# Changing a nanobody at its interface with a tetratricopeptide repeat protein

The target is a tetratricopeptide repeat protein from a Saprospiraceae bacterium, possibly just one domain of it: MDRVALLTSYLEETPDDPFLHFALAQEYANQQKTEEAIKKYEYLLREHPDYVGTYYHAGQAYEQLDNAERAMEIYNLGINVALRLQDKHSASELEGVKMLLEEKL

The starting binder is a nanobody (VHH): QVQLQESGGGLVQAGGSLRLSCAASGTGYIVILQGWYRQAPGKERELVASITSSGAAIYADSVKGRFTISRDNAKNTVYLQMNSLKPEDTAVYYCAVISLDGERPGTLKQYWGQGTQVTVSS

Predicted complex (target, then binder):
């Protein structure tokens, strides 16, 4: 069964569920549909800004599209959210990918 | 990895009830959806009911009003209460989980139980 179709059908019942939107974004990314994944990540950044998992993946997706400016912005936002939530692991990983991106510029 | 343990199938008279359970265990994953599919002989596997980790549920039209899915988040266990059973409900019932495995980037995976037979006699 197509996992995108399956996950989308569940969103008809629960259109605001952050786990379902994130799962869809990850499946779009797995299918190399980076722009579709970004649409879902941007929804999550807007509607669920405390869903820390979004920032790493959204930033990576924008790097894949050569949008370093937006990727940097997202990493910085994610670091701030992770620190506010006392998620040191996520903050450290976001700082790491931010530094790697800075070295490419 | 997700590991699934199903229970609760069996033989029941039409009009009767059964309760299935599916416990998900293991480490390194986040459950997105958990529920049941069923497959009768000669038919394709079809969704029966599923539930998100937040408690939102979906049912096949053929079971609405008769079946209820519920979740115990502390045990990572999902229950299917099947009431007013009909011979047409006879099938192997498979627990299914859709999860995100690993930390990041998170890989979407689907896992199936071994199946439990439900037989409804007229």
């Amino acid at each position: 069964m197509d996992r995108v179709a399956l996950l989308t059908s569940y969103l008809e019942e629960t259109p605001d569920d952050p786990f379902l939107h994130f799962a869809l974004a990850q499946e779009y990314a797995n299918q190399q549909k980076t722009e579709e994944a970004i649409k879902k990540y941007e929804y999550l950044l807007r509607e669920h800004p405390d869903y820390v998992g979004t920032y790493y993946h959204a930033g990576q997706a924008y790097e894949q599209l050569d949008n370093a400016e937006r990727a940097m912005e997202i990493y910085n936002l994610g670091i701030n959210v992770a620190l506010r939530l006392q998620d040191k692991h996520s903050a450290s990983e976001l700082e790491g990918v931010k530094m790697l991106l800075e070295e490419k510029l | 990895q997700v590991q699934l343990q199903e229970s609760g199938g069996g033989l029941v008279q039409a009009g009767g009830s059964l309760r299935l359970s599916c416990a998900a265990s293991g480490t390194g994953y986040i459950v997105i959806l958990q529920g049941w599919y069923r497959q009768a002989p000669g038919k394709e596997r079809e969704l029966v009911a599923s539930i998100t980790s937040s408690g939102a549920a979906i049912y096949a039209d053929s079971v609405k009003g008769r079946f209820t899915i519920s979740r115990d988040n502390a045990k990572n266990t999902v229950y299917l209460q099947m009431n007013s059973l009909k011979p047409e409900d006879t099938a192997v019932y498979y627990c299914a989980v859709i999860s995100l495995d690993g930390e990041r980037p998170g890989t979407l995976k689907q896992y199936w139980g071994q199946g439990t037979q439900v037989t409804v006699s007229s």

The site is mostly helical. The nanobody's CDR1 and CDR2 loops meet a largely nonpolar surface around the target's Tyr10, Phe19 and Leu20. CDR3 reaches from the target's Arg3, across Phe22 and Gln26, to Tyr56, His57 and Glu93. Residues are numbered sequentially along each chain, not by an antibody scheme.

All structures and binding effects here are computed, and none has been measured. Each candidate changes the nanobody and is compared with the parent sequence, the best design up to that point.

## Thr52Ile and Pro105Gly

With Thr52Ile in CDR2 and Pro105Gly in CDR3, predicted affinity increases. Binder Thr52 lies against the target's Leu20, whereas isoleucine rests on Tyr10, a suitable ring for a nonpolar side chain. Binder Ile51 and Ala56 also gain contact with that tyrosine. Position 105 loses its backbone hydrogen bond to target His57, and the glycine only grazes the surface. A closer fit around Tyr10 may explain the gain, though neither change is tested alone. Both enter the parent sequence.

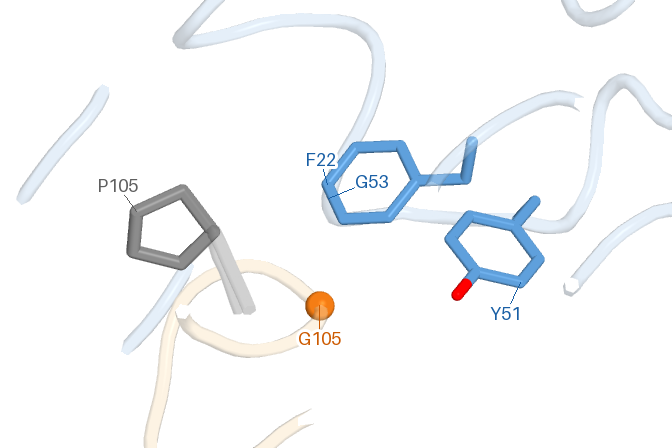
Pro105Gly near target Phe22, Tyr51 and Gly53, with the old binder laid onto the new pose, the old side chain gray, the new one orange and target residues blue. These views use one predicted model apiece and draw its polar contacts as dashes; the discussion ignores those that don't recur across predictions.

## Gln110Glu

Gln110Glu in CDR3 leaves predicted affinity essentially unchanged. The glutamine scarcely reaches the target's Arg3, while glutamate forms a salt bridge with it. Elsewhere, binder Trp112 meets target Met1, but binder Glu103 loses its hold on target His89. Gains and losses may cancel, and the change is not kept.

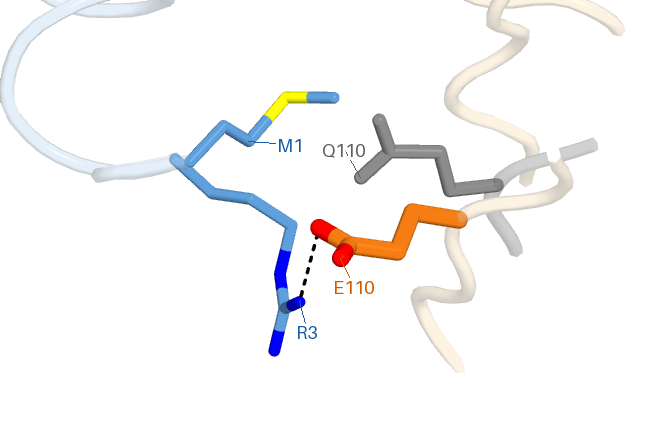
Gln110Glu with target Met1 and Arg3.

## Ser50His and Glu103Gly

The candidate carrying Ser50His and Glu103Gly is predicted to bind more weakly. In CDR2, histidine lies against the target's Leu6 and Tyr10 and keeps the backbone hydrogen bond to Tyr10, but loses the one made by the serine side chain. In CDR3, glycine removes a negative charge near target Glu93, along with the hydrogen bond to His89. Either loss could matter, and the parent sequence stays.

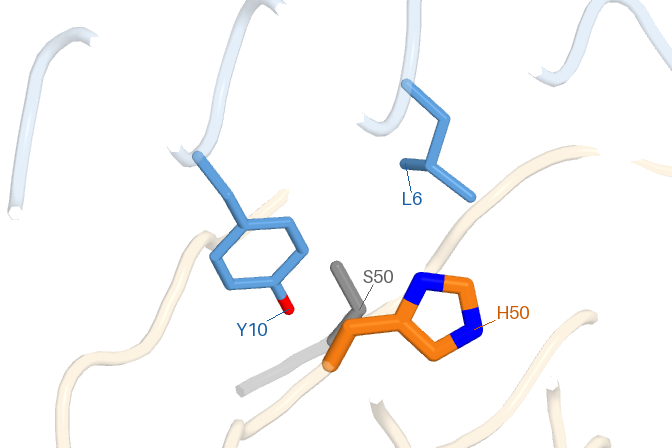
Ser50His with target Leu6 and Tyr10.

## Arg104Asp and Gly105His

Together, Arg104Asp and Gly105His in CDR3 make little difference to predicted affinity. Binder Arg104 lies across the target's Tyr56 and His57 and forms a salt bridge with Glu93. Aspartate hydrogen bonds to His57 but brings a like charge close to Glu93, while the new histidine only brushes target Phe22. The contacts do not explain why this charge reversal is tolerated. Neither change is adopted here.

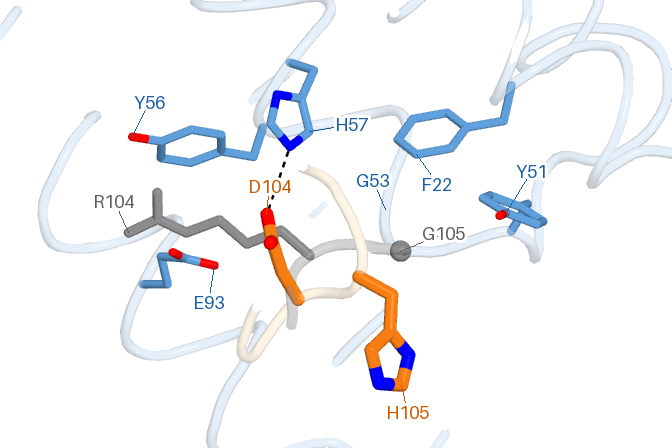
Arg104Asp and Gly105His with target Phe22, Tyr51, Gly53, Tyr56, His57 and Glu93.

## Leu100Thr and Arg104Gln

Predicted affinity falls sharply with Leu100Thr and Arg104Gln in CDR3. The binder can no longer be placed reliably on the target, so the new contacts are unknown. Since position 104 has just tolerated aspartate, suspicion falls on replacing the leucine against target Phe22 with a small polar residue. That remains an inference, and both changes are dropped.

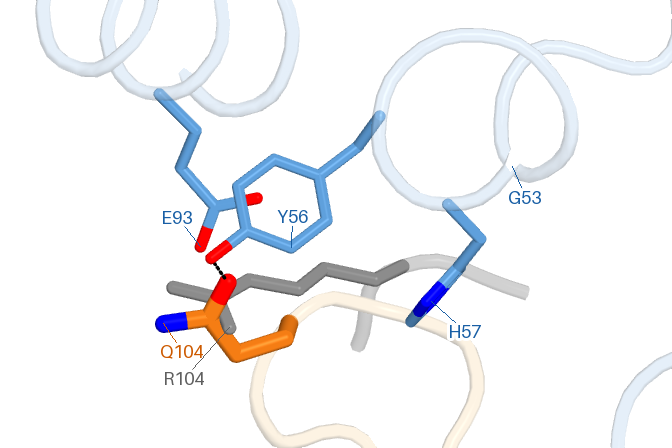
Arg104Gln with target Gly53, Tyr56, His57 and Glu93.

## Ala57Asp and Ile58Thr

Ala57Asp and Ile58Thr in CDR2 have no clear effect on predicted binding. Position 57 is at the fringe of the target's Tyr10 before and after, and threonine at 58 rests on that ring as isoleucine does. This edge of the interface seems to accept more polar residues. The parent sequence is retained.

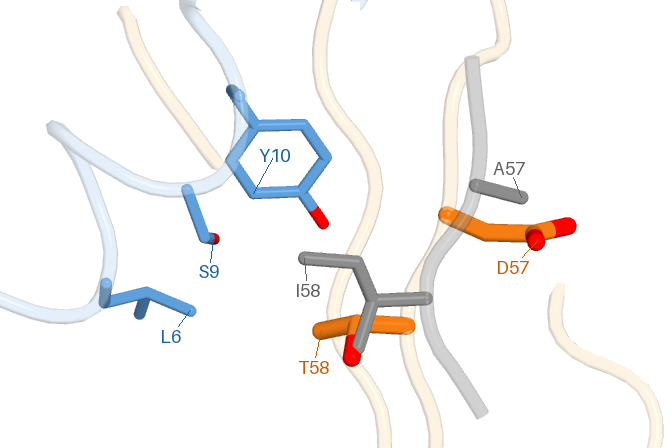
Ala57Asp and Ile58Thr with target Leu6, Ser9 and Tyr10.

## Leu100Val and Gly105Ala

Combining Leu100Val with Gly105Ala in CDR3 is expected to hurt. Valine still touches the target's Phe22, and alanine adds contact with Tyr56 and a backbone hydrogen bond to His57. However, binder Arg104 lets go of target Tyr56, and binder Glu103 sits less closely against His89. The shorter side chain at 100 or the rearranged loop could be responsible. Neither change is kept.

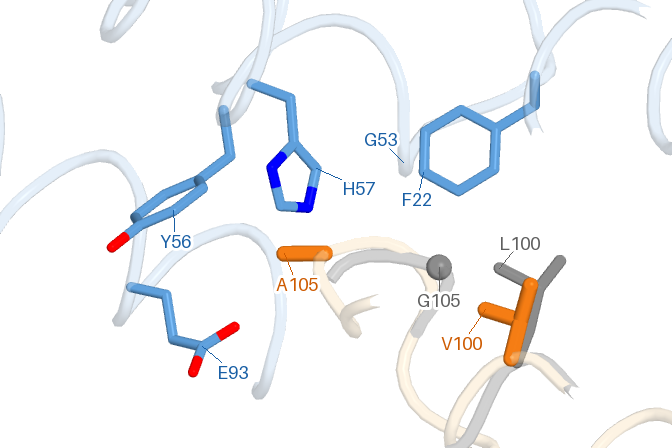
Leu100Val and Gly105Ala with target Phe22, Gly53, Tyr56, His57 and Glu93, the old binder laid onto the new pose.

## Ile98Leu and Gly105His

Ile98Leu and Gly105His in CDR3 are predicted to strengthen binding. Isoleucine contacts the target's Arg3, while leucine, which branches farther from the backbone, also reaches Leu7. Binder Leu33 now meets Leu7 too, forming a small hydrophobic cluster. The histidine only skims target Phe22, and binder Arg104 loses its hydrogen bonds to Tyr56 and His57. The cluster is a plausible source of the gain, but the changes are not separated. Both join the parent sequence.

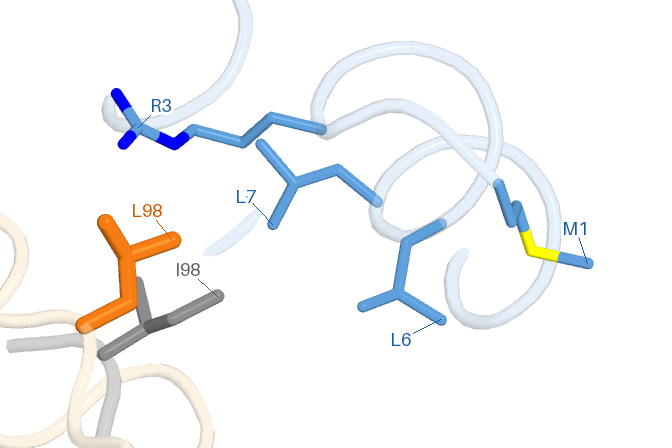
Ile98Leu with target Met1, Arg3, Leu6 and Leu7.

## Leu33His

Predicted affinity decreases with Leu33His in CDR1. Leucine sits against the target's Leu6, Leu7 and Tyr10, and histidine no longer reaches Leu7. A flat, polar ring probably suits this nonpolar patch less well, so leucine stays.

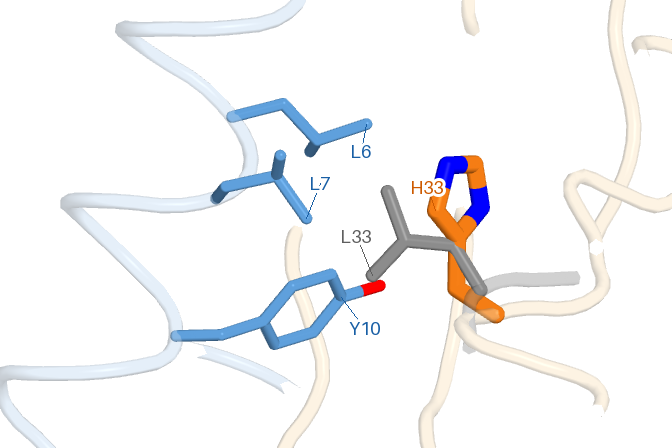
Leu33His with target Leu6, Leu7 and Tyr10.

## Ser50Gln and Gly106Leu

With Ser50Gln in CDR2 and Gly106Leu in CDR3, the nanobody is predicted to bind much more weakly. Position 50 loses its side-chain hydrogen bond to the target's Tyr10, and binder Ile51 loses its backbone bond to the same residue. Leucine at 106 keeps the backbone bond to target Gln26 and adds contact with Phe22. Disruption around Tyr10 is a likely cost, although the leucine may also crowd its loop. Both changes are set aside.

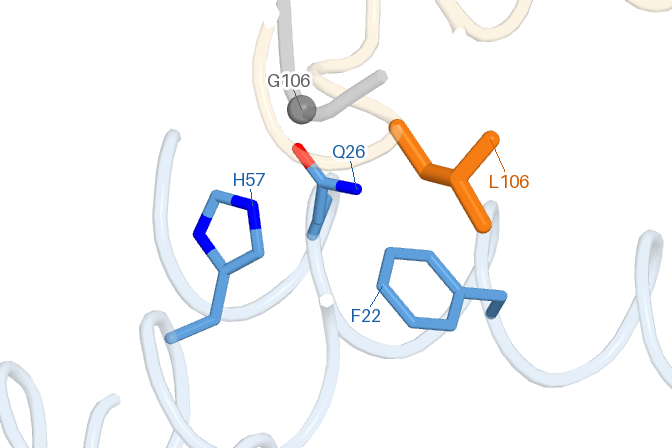
Gly106Leu with target Phe22, Gln26 and His57.

## Leu98Phe

Leu98Phe in CDR3 is predicted to weaken binding. Phenylalanine keeps contact with the target's Arg3, but both it and binder Leu33 lose Leu7. Despite added contacts elsewhere, the larger, rigid side chain appears to fit less well. Leucine remains in the parent sequence.

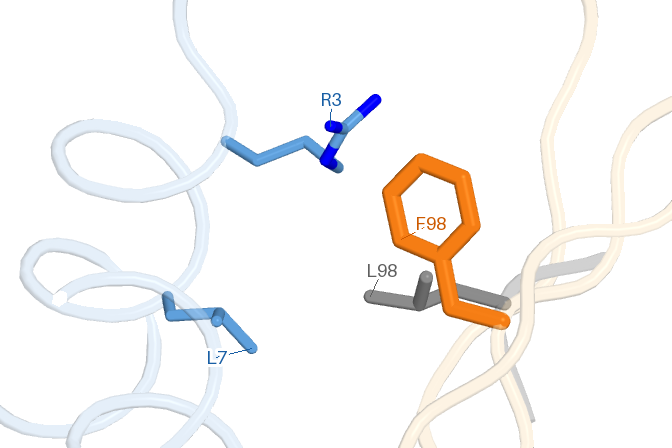
Leu98Phe with target Arg3 and Leu7.

## Leu108Arg

Predicted affinity falls when CDR3 carries Leu108Arg. Leucine lies along the target's Ala23, Gln26 and Glu27. Arginine gains a salt bridge with Glu27 and reaches Asn30, but leaves Ala23 and puts a positive charge near target Arg3. Repulsion and lost nonpolar contact may outweigh the salt bridge. The change is not carried forward.

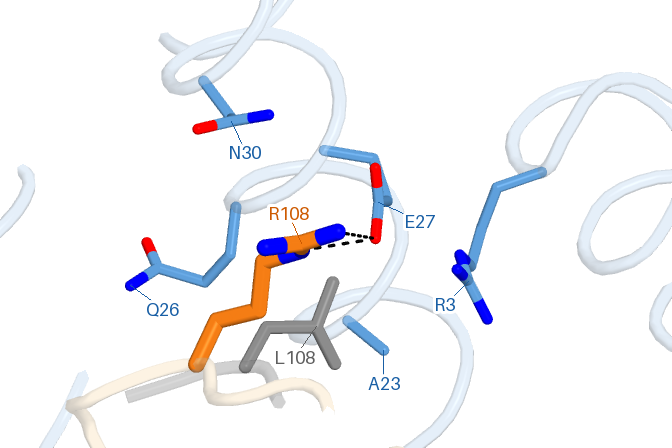
Leu108Arg with target Arg3, Ala23, Gln26, Glu27 and Asn30.

## Ser50Glu and Leu98Ile

Ser50Glu in CDR2 and Leu98Ile in CDR3 bring a large decrease in predicted affinity. Glutamate still hydrogen bonds to the target's Tyr10, but the backbone bonds from binder positions 50 and 51 disappear. Isoleucine gives up target Arg3 and Leu7 and only grazes Leu6. Both regions lose contacts, so the cost cannot be assigned to one change. The parent sequence stands.

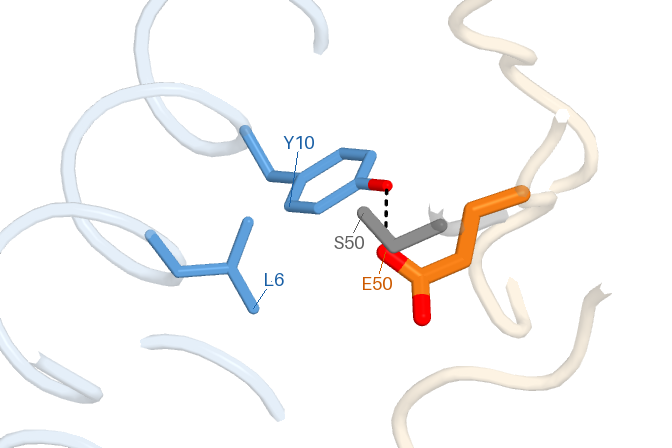
Ser50Glu with target Leu6 and Tyr10.

## Gly106Ser

Gly106Ser in CDR3 is expected neither to help nor to hurt. Serine preserves the backbone hydrogen bond to the target's Gln26, touches Phe22 and adds a hydrogen bond to His57. There seems to be room for a small side chain, though the extra contacts bring no predicted benefit. Glycine stays.

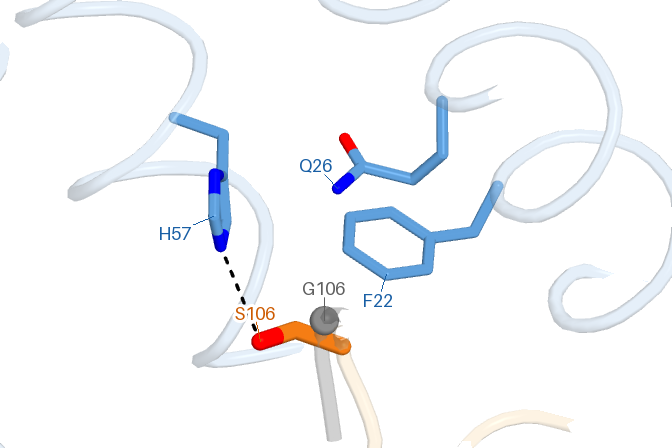
Gly106Ser with target Phe22, Gln26 and His57.

## Ile32Tyr and Hishis105Ile

Pairing Ile32Tyr in CDR1 with His105Ile in CDR3 is expected to hurt. Tyrosine keeps the target's Phe19 but loses Ala23, while binder Ile30 and Leu33 lose target Phe19 and Leu7, respectively. Isoleucine at 105 gains contact with target Tyr56, Ser90 and Glu93, but binder Arg104 loses its salt bridge. The bulky tyrosine may unseat CDR1, though either change could contribute. Neither is kept.

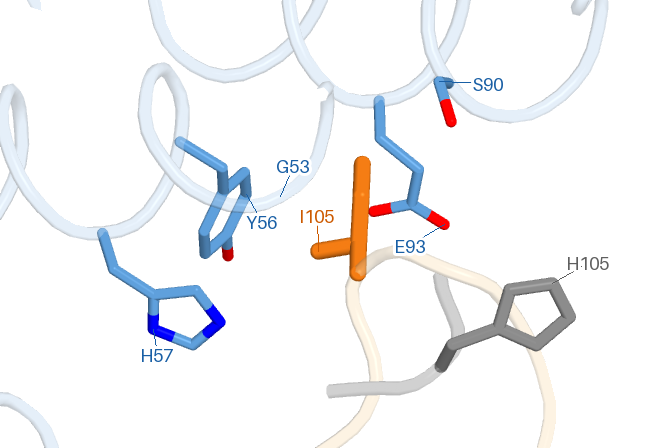
His105Ile with target Gly53, Tyr56, His57, Ser90 and Glu93, the old binder laid onto the new pose.

## Leu98Tyr

The Leu98Tyr candidate is predicted to bind more weakly. This CDR3 tyrosine retains the target's Arg3 and Leu7 and adds hydrogen bonds to Arg3 and Glu27, while binder Leu108 loses contact with Glu27. Because phenylalanine is also unfavorable here, ring bulk is a better explanation than loss of Leu7 alone. The parent sequence keeps leucine.

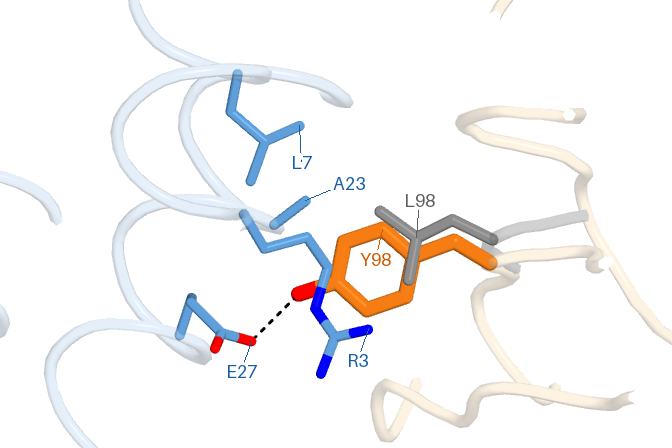
Leu98Tyr with target Arg3, Leu7, Ala23 and Glu27.

## Gly102Tyr

With Gly102Tyr in CDR3, predicted affinity rises. Glycine makes no lasting contact, whereas tyrosine reaches the target's Tyr51, in a loop, and hydrogen bonds to it. Binder His105 also settles against target Tyr56, hydrogen bonding to it and to His57, although binder Arg104 loses its salt bridge with Glu93. The new anchor may help position this part of CDR3. Tyr102 enters the parent sequence.

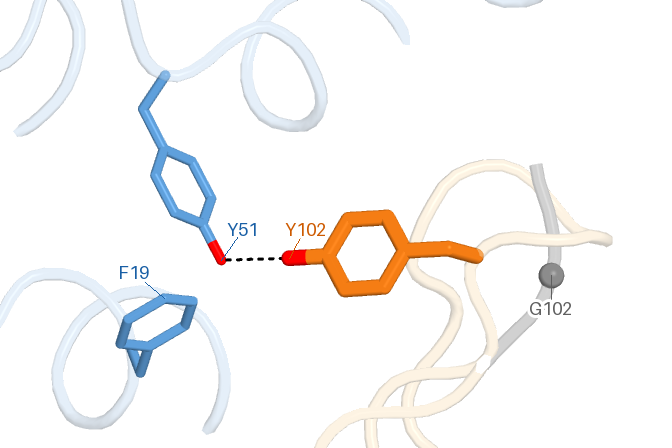
Gly102Tyr with target Phe19 and Tyr51, the old binder laid onto the new pose.

## Leu108Val

Leu108Val in CDR3 is predicted to weaken binding. Valine keeps the target's Ala23 and Gln26 and picks up Phe22, but no longer contacts Glu27. Binder His105 also loses its hydrogen bond to target Tyr56. Taken with the arginine result, this suggests that the position needs both leucine's reach and its nonpolar character. Leucine stays.

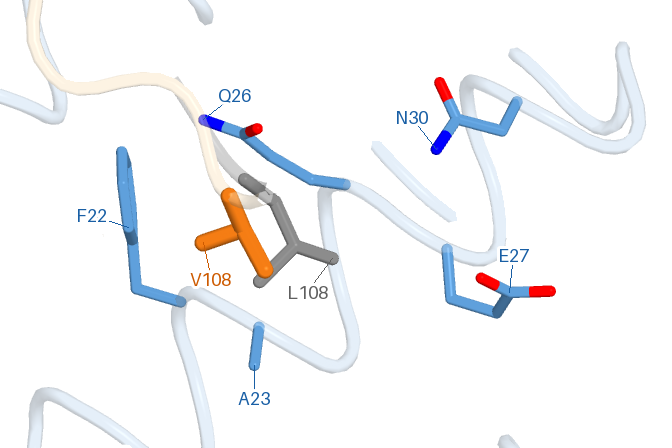
Leu108Val with target Phe22, Ala23, Gln26, Glu27 and Asn30.

## Gln110Glu in the current parent sequence

When Gln110Glu is tried on this background, predicted affinity decreases. Binder Gln110 now lies against the target's Arg3 and hydrogen bonds to it, so glutamate's salt bridge replaces an existing interaction. The charge may not repay the cost of shedding water, and the difference from the earlier candidate shows that background matters. Glutamine is retained.

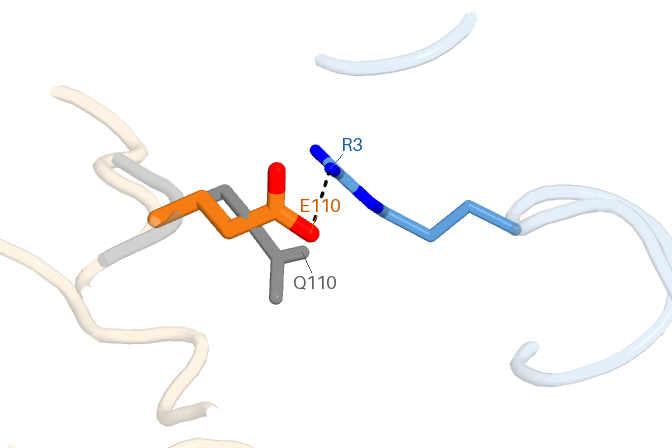
Gln110Glu with target Arg3.

## The resulting design

The best design carries Thr52Ile, Ile98Leu, Gly102Tyr and Pro105His relative to the start: QVQLQESGGGLVQAGGSLRLSCAASGTGYIVILQGWYRQAPGKERELVASIISSGAAIYADSVKGRFTISRDNAKNTVYLQMNSLKPEDTAVYYCAVLSLDYERHGTLKQYWGQGTQVTVSS

It is predicted to bind much more tightly than the starting nanobody, with moderate confidence in the modeled interface.

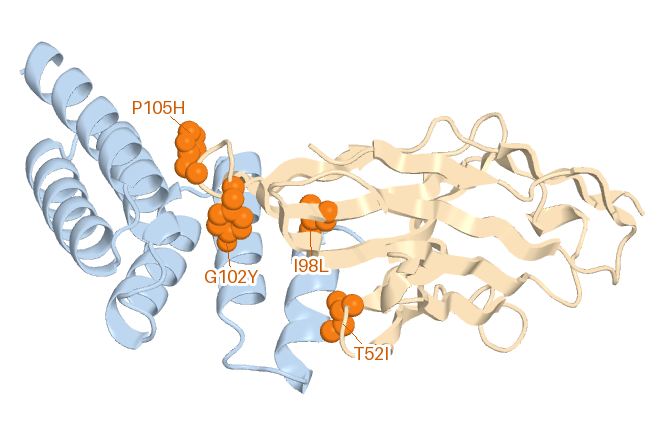
The whole final complex, with the target pale blue, the binder pale orange and side chains that differ from the start as orange spheres.

## What this target wants from a binder

The predictions favor medium-sized aliphatic side chains along the target's helices. Binder Leu33 and Leu98 share target Leu7, and binder Leu108 spans target Ala23, Gln26 and Glu27. Single changes support leucine at each of these positions. Binder Ile30 and Ile32 against target Phe19, and binder Leu100 against Phe22, fit the same pattern on less direct evidence.

Around target Tyr10, the models favor a small serine at binder position 50, intact backbone hydrogen bonds from 50 and 51, and nonpolar contact from Ile52. Every larger residue tried at 50 comes with weaker predicted binding, though always alongside another change. In CDR3, they favor Tyr102 reaching target Tyr51, with His105 bonded to target Tyr56, His57 and Glu93, glycine or serine at 106, and neutral Gln110 beside target Arg3.

The predictions argue against aromatic rings at binder position 98, histidine at 33, and a shorter or positively charged side chain at 108. Added salt bridges to target Arg3 or Glu27 bring no predicted gain, so preserving the nonpolar fit appears to matter more than pairing charges.